Editing a minibinder against an archease protein

The target is an archease domain-containing protein from unclassified Nitrospirota, possibly a single domain of it.

Target sequence: MKHHIKPYEIMNHTADLAVRVRGKTLANLFENAAFTLFDNMAAMQNVQEKCEEKILVEGMDIQELMVNWLNHFLYIRDTRYMIFKRFEIQDMSRTFLEAAAWGEAYQPGRHEWLTDIKAATYHNLRIEEHAGVWTAEILLDI

Starting binder: SEEEQKRRLWLEMIAALYESKSLEGFVAIYKAARAKGASREFIVNFFERILEEDDYKEFLEAVQ

Computed backbone of the complex, before any changes:
Amino acid sequence: MKHHIKPYEIMNHTADLAVRVRGKTLANLFENAAFTLFDNMAAMQNVQEKCEEKILVEGMDIQELMVNWLNHFLYIRDTRYMIFKRFEIQDMSRTFLEAAAWGEAYQPGRHEWLTDIKAATYHNLRIEEHAGVWTAEILLDI
Amino acid sequence: SEEEQKRRLWLEMIAALYESKSLEGFVAIYKAARAKGASREFIVNFFERILEEDDYKEFLEAVQ
């Protein structure tokens, strides 16, 4: 049987939430980073992929692009109460991305909120490629 | 620093893991890391965080 490698790990969960995310490509790293965000904010078991959201994000470099990417989802969560489960980067460079995300709006009694994440931050942010695998170390303000 | 060396080894093990996702591959990663001076506890913690519980338990038995 093929063994599954988790797309992220928790580095530290004290006053903040520090995660290490991985991906086979830069696009996959961003997809897995968005999954990491929501996997910690809500129980994914009861989230359905009913609604599609189109996303365009820009940044001055890859670090800003990542922070803007994750904070864009937090903005959508705060304004429309969306929980996203699947993510697809459709086009990207180091300064822009176009993506789709699928999920649904929060429904009381069906969905469960977990960790309240306030922001993705630049603190100790590291994004690098090593031997064909991309990693990001991200501090999430909670 | 020692912490940066541990981090670099951790990332090396992640890359090796992507090349082989089998029990034999996990054991090879363990042995290579031990040869570089990494403690058993460091390596076991790595696999505990990366693998699903059943795969982790199987790995633990293989490297006893």

Each effect described here rests on a computer's assessment of a predicted interface, so structures and outcomes alike are computed rather than measured.

1. Q: The starting binder is the first baseline. Its Glu4 forms a salt bridge with target Arg126, Glu12 rests on target His130, Tyr18 lies against target Ile5, Arg22, Lys24 and Val133, and Ser22 grazes target His3. What follows from Glu4 to Asp, Glu12 to Gln, Tyr18 to Trp and Ser22 to Leu?

A: A large predicted loss, with no reliable placement of the binder. Tryptophan may be too bulky for the tyrosine's site, but any of the edits could be responsible.

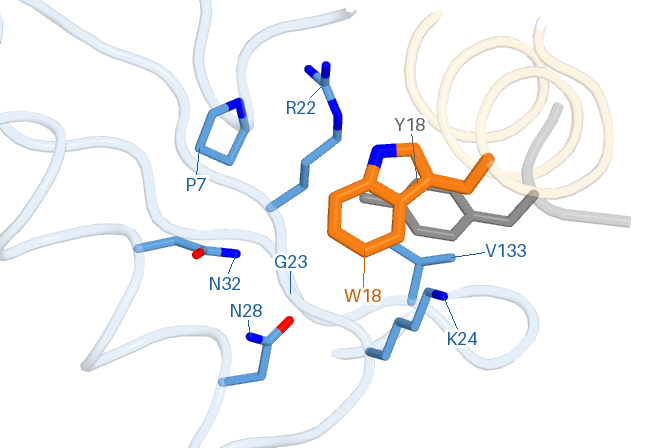
Tyr18 to Trp near target Arg22, Lys24 and Val133, with the old side chain gray, the new one orange and target residues blue. The close-ups each come from a single predicted structure, whose polar contacts are dashed; the description keeps to bonds found in a majority of the models.

2. Q: Binder loop residue Lys21 touches target Ile5 and sits near the like charge of target Lys24. Ile50, in helix 3, also touches Ile5 and makes a backbone hydrogen bond with target Lys6. How do Lys21 to Leu and Ile50 to Val fare?

A: The pair is computed to be favorable and becomes the baseline. Leu21 keeps the Ile5 contact, while Val50 gives it up but retains the backbone bond. Removing repulsion beside a hydrophobic contact plausibly helps, though neither edit is tested alone.

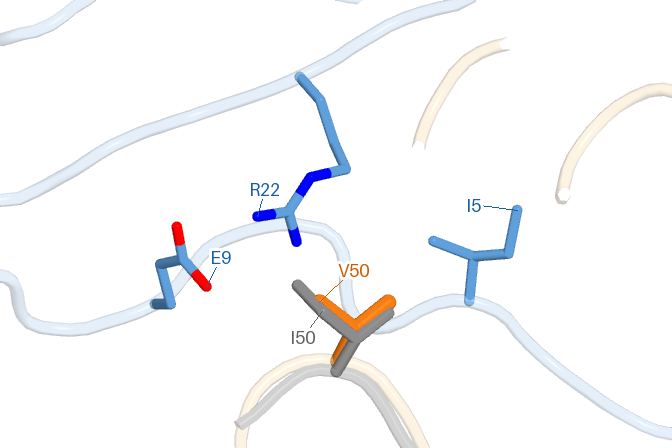
Ile50 to Val beside target Ile5, Glu9 and Arg22.

3. Q: Binder Arg49 hydrogen-bonds to the backbone of target Ile10, and Asp55, in helix 4, touches and hydrogen-bonds to target His3. What do Arg49 to His and Asp55 to Asn do?

A: They are predicted to be neutral, so the baseline stays. His49 leans on target Glu9, and Asn55 remains against His3 while bonding to the backbone of target Lys2. Binder Glu52 and Glu58 gain hydrogen bonds to target His4 and His3, respectively. These polar contacts seem roughly interchangeable.

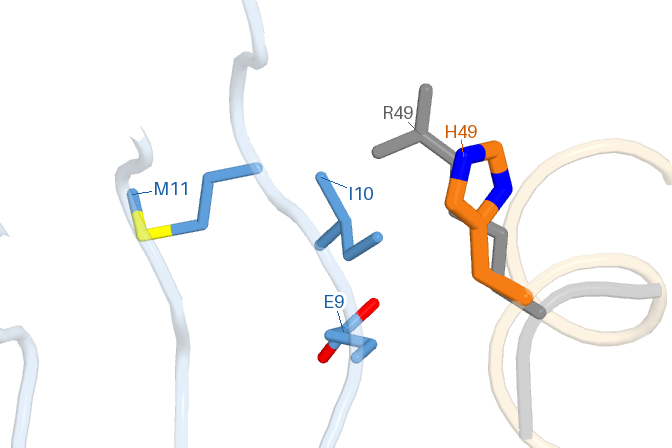
Arg49 to His near target Glu9, Ile10 and Met11.

4. Q: In binder helix 1, Ala15 skims target His130, Ala131 and Val133, while Tyr18 fills the space among target Ile5, Arg22, Lys24 and Val133. What happens with Ala15 to Gly and Tyr18 to Ser?

A: The modelled interaction gets much weaker, and the binder's position becomes uncertain. Serine probably leaves the ring's space empty, and glycine may loosen the helix. Neither edit is kept.

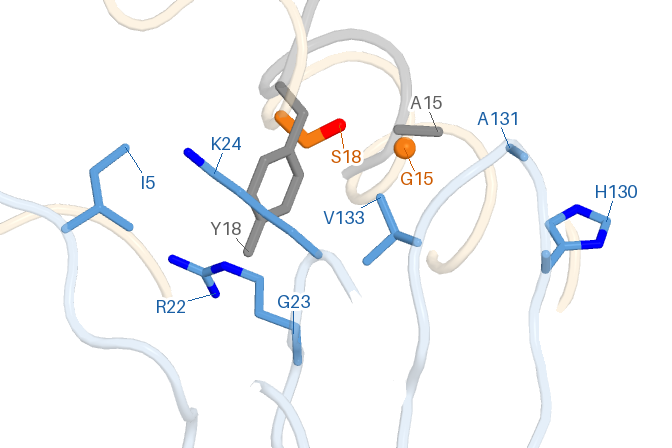
Tyr18 to Ser and Ala15 to Gly near target Ile5, Arg22, His130 and Val133.

5. Q: Binder Arg7 forms salt bridges with target Glu128 and Glu137, but lies against target Arg126 and near target Arg20, both positive. Trp10 contacts target Glu9 and Arg20, Ser22 brushes target His3, and Arg49 bonds to target Ile10. What comes of Arg7 to His, Trp10 to Met, Ser22 to Thr and Arg49 to Asn?

A: The set is predicted to be strongly deleterious and is dropped. No dependable complex emerges, so contacts cannot show which edit matters.

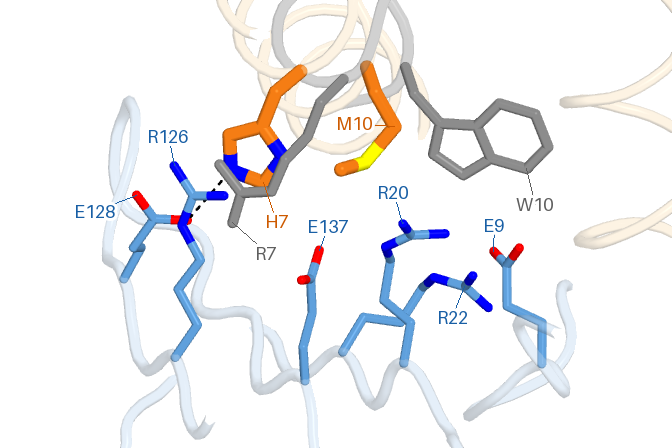
Arg7 to His and Trp10 to Met near target Glu9, Arg20, Arg126 and Glu128.

6. Q: Binder Glu4 pairs with target Arg126, and Arg7 rests on that arginine while bridging to target Glu128 and Glu137. What is the effect of Glu4 to Ala and Arg7 to Lys?

A: The edits are computed to be very unfavorable. Ala4 has no lasting contact. Lys7 keeps the Glu128 salt bridge but loses Glu137 and no longer rests on Arg126, whose charge remains close. Binder Trp10 also leaves target Arg20. Keeping a positive charge here while removing the neighboring acid may leave repulsion uncompensated.

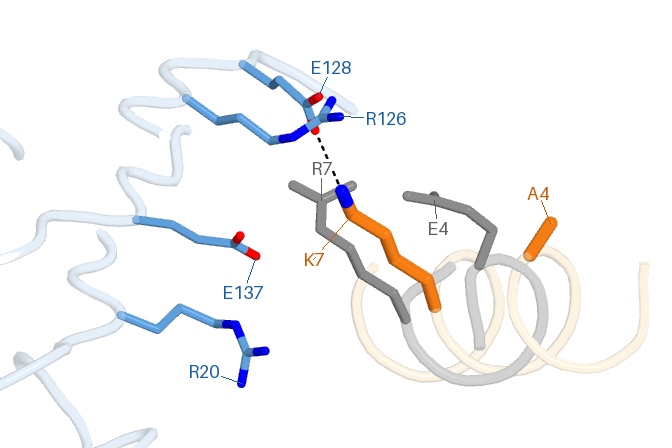
Arg7 to Lys and Glu4 to Ala near target Arg20, Arg126, Glu128 and Glu137.

7. Q: Binder Tyr18 and Leu21 both touch target Ile5, and the tyrosine also meets target Arg22, Lys24 and Val133. How does the design respond to Tyr18 to Arg and Leu21 to Lys?

A: With a large predicted loss and no trustworthy binding arrangement. Both edits put positive charge near Lys24 and replace side chains suited to Ile5, which likely explains it.

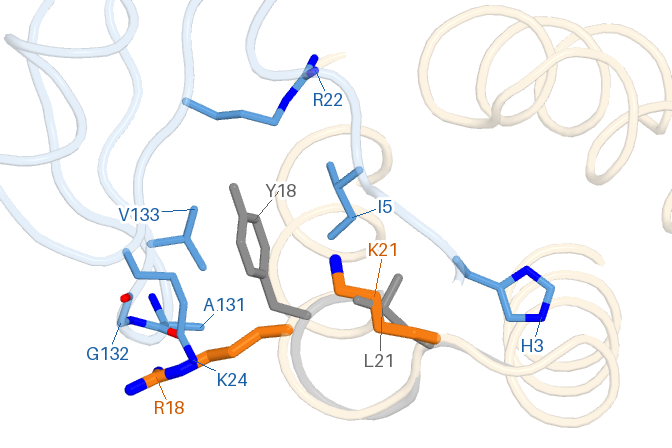
Tyr18 to Arg and Leu21 to Lys, overlaid on the baseline's pose, near target Ile5, Arg22 and Lys24.

8. Q: In the baseline, binder Glu12 only just reaches target His130, and Glu58, in helix 4, grazes target His3. What about Glu12 to Lys and Glu58 to Asn?

A: The modelled interaction gets weaker, and the baseline stands. Lys12 settles against His130, Asn58 makes no persistent contact, and binder Glu52 slips off target Lys6 while new backbone bonds form nearby. The contacts give no clear explanation, though losing acids may be costly against a site rich in basic residues.

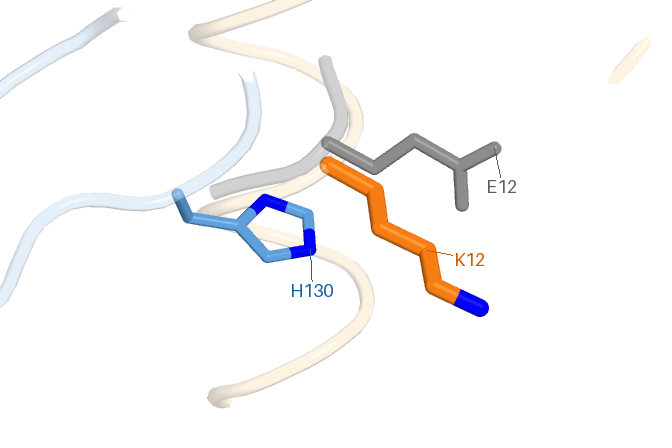
Glu12 to Lys beside target His130.

9. Q: Binder Leu17, in helix 1, sits against target Ile5, and loop residue Leu51 lightly touches target His4 and Lys6. What results from Leu17 to Trp and Leu51 to Tyr?

A: The pair is computed to be highly unfavorable, and the model cannot dock it with confidence. The larger rings may crowd the target's N-terminal loop or disturb the binder's own fold.

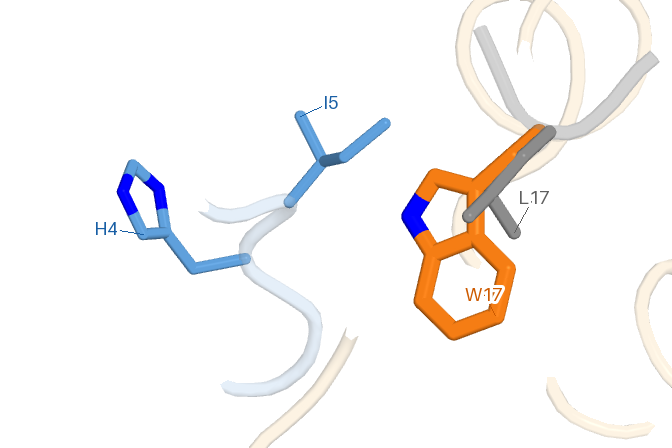
Leu17 to Trp near target His4 and Ile5.

10. Q: Binder Leu17 and Tyr18 share target Ile5, with Tyr18 extending to target Arg22, Lys24 and Val133. How do Leu17 to Phe and Tyr18 to Lys turn out?

A: They are predicted to be strongly deleterious, leaving the pose unresolved. Larger, smaller and charged replacements for Tyr18 have now all accompanied large losses. This suggests a specific fit for tyrosine, although other edits were always present.

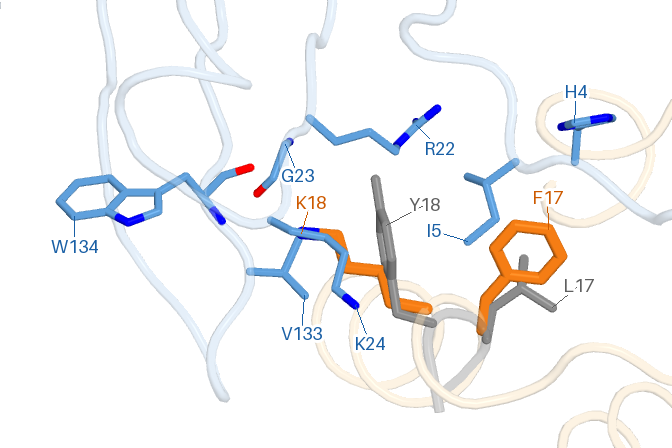
Tyr18 to Lys and Leu17 to Phe, overlaid on the baseline's pose, near target Ile5, Arg22, Lys24 and Val133.

11. Q: Binder Arg7 bridges to target Glu128 and Glu137, Leu11 lies on target Thr135, and Ser22 and Asp55 meet target His3, the former only faintly. What follows from Arg7 to Asn, Leu11 to Arg, Ser22 to Leu and Asp55 to Asn?

A: A large predicted loss, without a credible pose. Asn55 was tolerated in trial 3, which points toward the other edits. Putting a charge on Leu11's contact with the target's strand is one plausible cause.

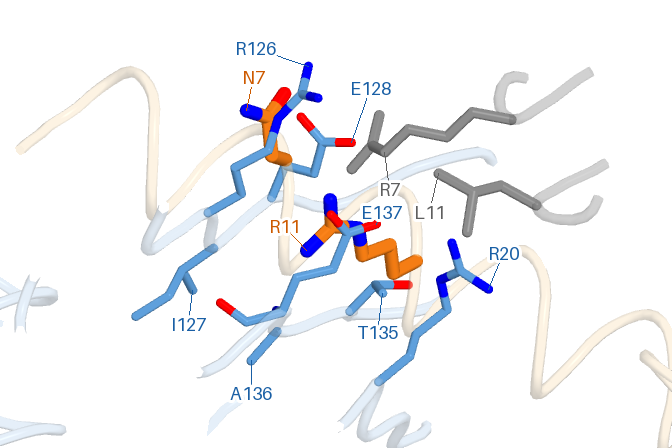
Arg7 to Asn and Leu11 to Arg, overlaid on the baseline's pose, near target Arg126, Glu128, Thr135 and Glu137.

12. Q: Binder Glu12 grazes target His130, Ile14 touches target Arg22, Phe26 in helix 2 touches target His3, and Arg49 bonds to target Ile10's backbone. What do Glu12 to Asp, Ile14 to Leu, Phe26 to Met and Arg49 to Asn do?

A: The modelled interaction gets stronger, and all four enter the baseline. Asp12 hydrogen-bonds to His130, Leu14 reaches target Val133 as well as Arg22, Met26 stays on His3, and Asn49 meets target Glu9. Binder Trp10 and Asp55 lose their hydrogen bonds to Glu9 and His3. A closer fit along helix 1 may outweigh this, but credit cannot be divided.

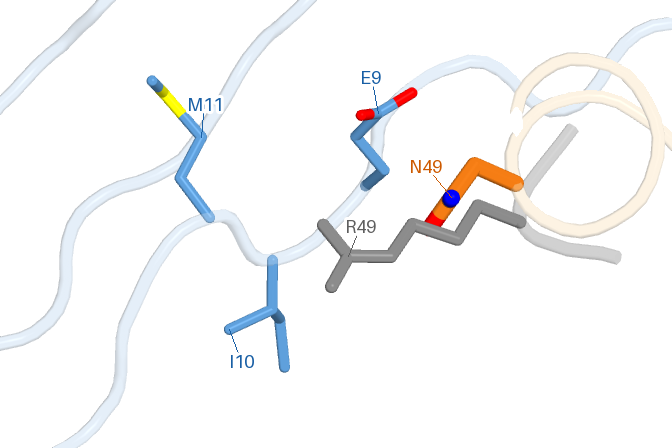
Arg49 to Asn near target Glu9, Ile10 and Met11.

13. Q: Binder Leu17 contacts target Ile5, while Val50 rests on target Arg22 and bonds backbone to backbone with target Lys6. What is the effect of Leu17 to Val and Val50 to Tyr?

A: The pair is computed to be very unfavorable and is discarded. Val17 still touches Ile5. Tyr50 keeps the backbone bond, reaches target Ile5 and Tyr8, and hydrogen-bonds to target Glu9. However, binder Tyr18 and Leu21 lose Ile5, and Leu14 loses target Val133. The new ring may gain its contacts by displacing more useful ones.

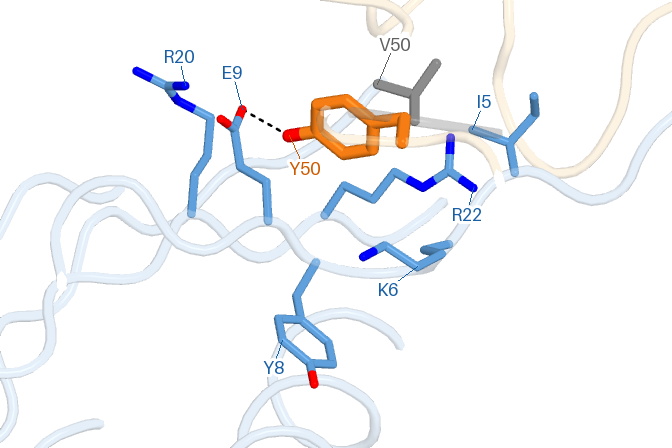
Val50 to Tyr among target Ile5, Lys6, Tyr8, Glu9 and Arg22.

14. Q: Binder Val50 meets target Arg22 and Lys6, and loop residue Glu52 also lies against Lys6. How do Val50 to Tyr and Glu52 to His fare?

A: The modelled interaction gets far weaker, with no convincing pose. Tyr50 is common to this loss and the previous one, supporting the idea that it is too large. Removing an acid beside Lys6 could contribute.

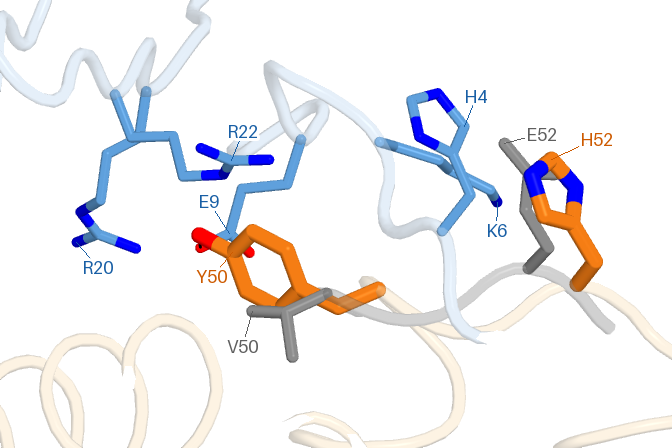
Val50 to Tyr and Glu52 to His near target His4, Lys6, Glu9 and Arg22.

15. Q: Binder Leu11 lies across target His130 and Thr135, and Asp12 hydrogen-bonds to His130. What happens with Leu11 to Phe and Asp12 to Glu?

A: They are predicted to be deleterious, so the baseline is unchanged. Phe11 keeps both partners, but Glu12 has no stable contact. The shorter acid seems better placed for His130, although the phenylalanine may share the blame.

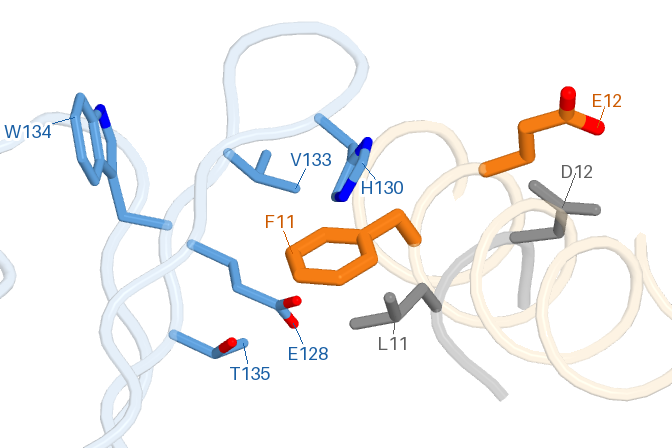
Leu11 to Phe and Asp12 to Glu near target His130, Val133 and Thr135.

16. Q: Binder Arg7 still bridges to target Glu128 and Glu137, rests on target Arg126 and sits near target Arg20, which Trp10 touches. What comes of Arg7 to His and Trp10 to Met?

A: A predicted gain, and both edits are kept. His7 stays against Arg126 and hydrogen-bonds to Glu128, Met10 keeps the Arg20 contact, and binder Asn49 gains a hydrogen bond to target Glu9. A largely uncharged histidine may relieve repulsion while preserving the fit. Both edits appeared in trial 5, as did Asn49, so that loss may reflect Ser22 to Thr or the earlier baseline.

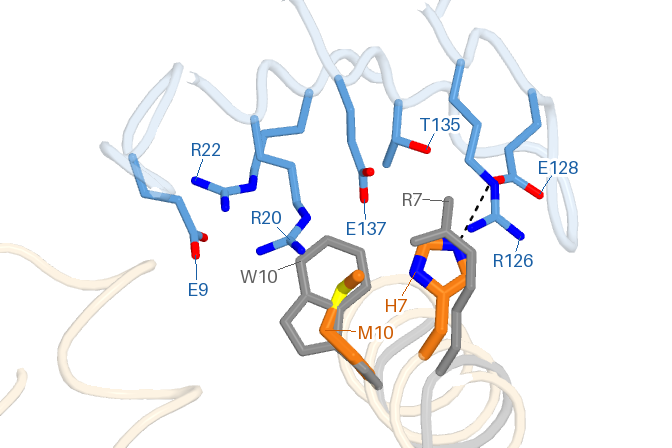
Arg7 to His and Trp10 to Met near target Arg20, Arg126, Glu128 and Glu137.

The best design combines the edits of trials 2, 12 and 16. It is computed to be far more favorable than the start, with a confidently predicted interface.

Final binder: SEEEQKHRLMLDMLAALYESLSLEGMVAIYKAARAKGASREFIVNFFENVLEEDDYKEFLEAVQ

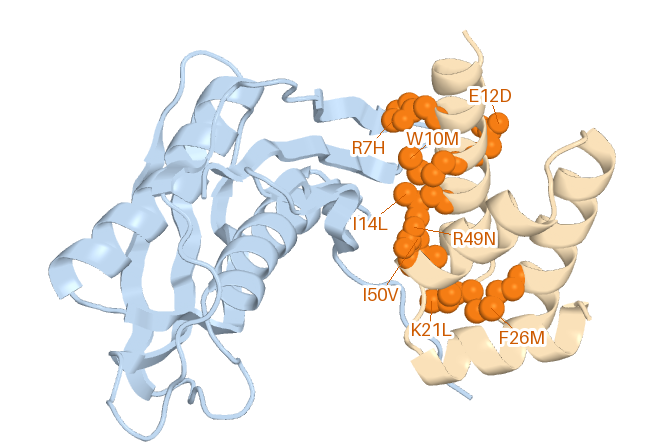
The final complex, with the target pale blue, the binder pale orange and side chains that differ from the start as orange spheres.

The predictions favor a hydrophobic surface over the target's Ile5, Arg22 and Val133, supplied by binder Leu14, Leu17, Tyr18, Leu21 and a compact Val50, whose backbone bonds to target Lys6. Along the target's strands, they favor binder His7 against Arg126 and Glu128, Met10 on Arg20, Leu11 on Thr135 and a short acid, Asp12, at His130. At the edges, binder Asn49 bonds to target Glu9, while Met26, Glu52 and Asp55 line the target's N-terminal loop, where some polar exchange appears tolerated.

The predictions argue against replacing binder Tyr18 or Leu17, placing an aromatic ring at position 50, and adding positive charge at 11, 18 or 21. Removing the binder's acids or changing Ser22 also warrants caution. Because every trial combines edits, these preferences are inferences about individual positions.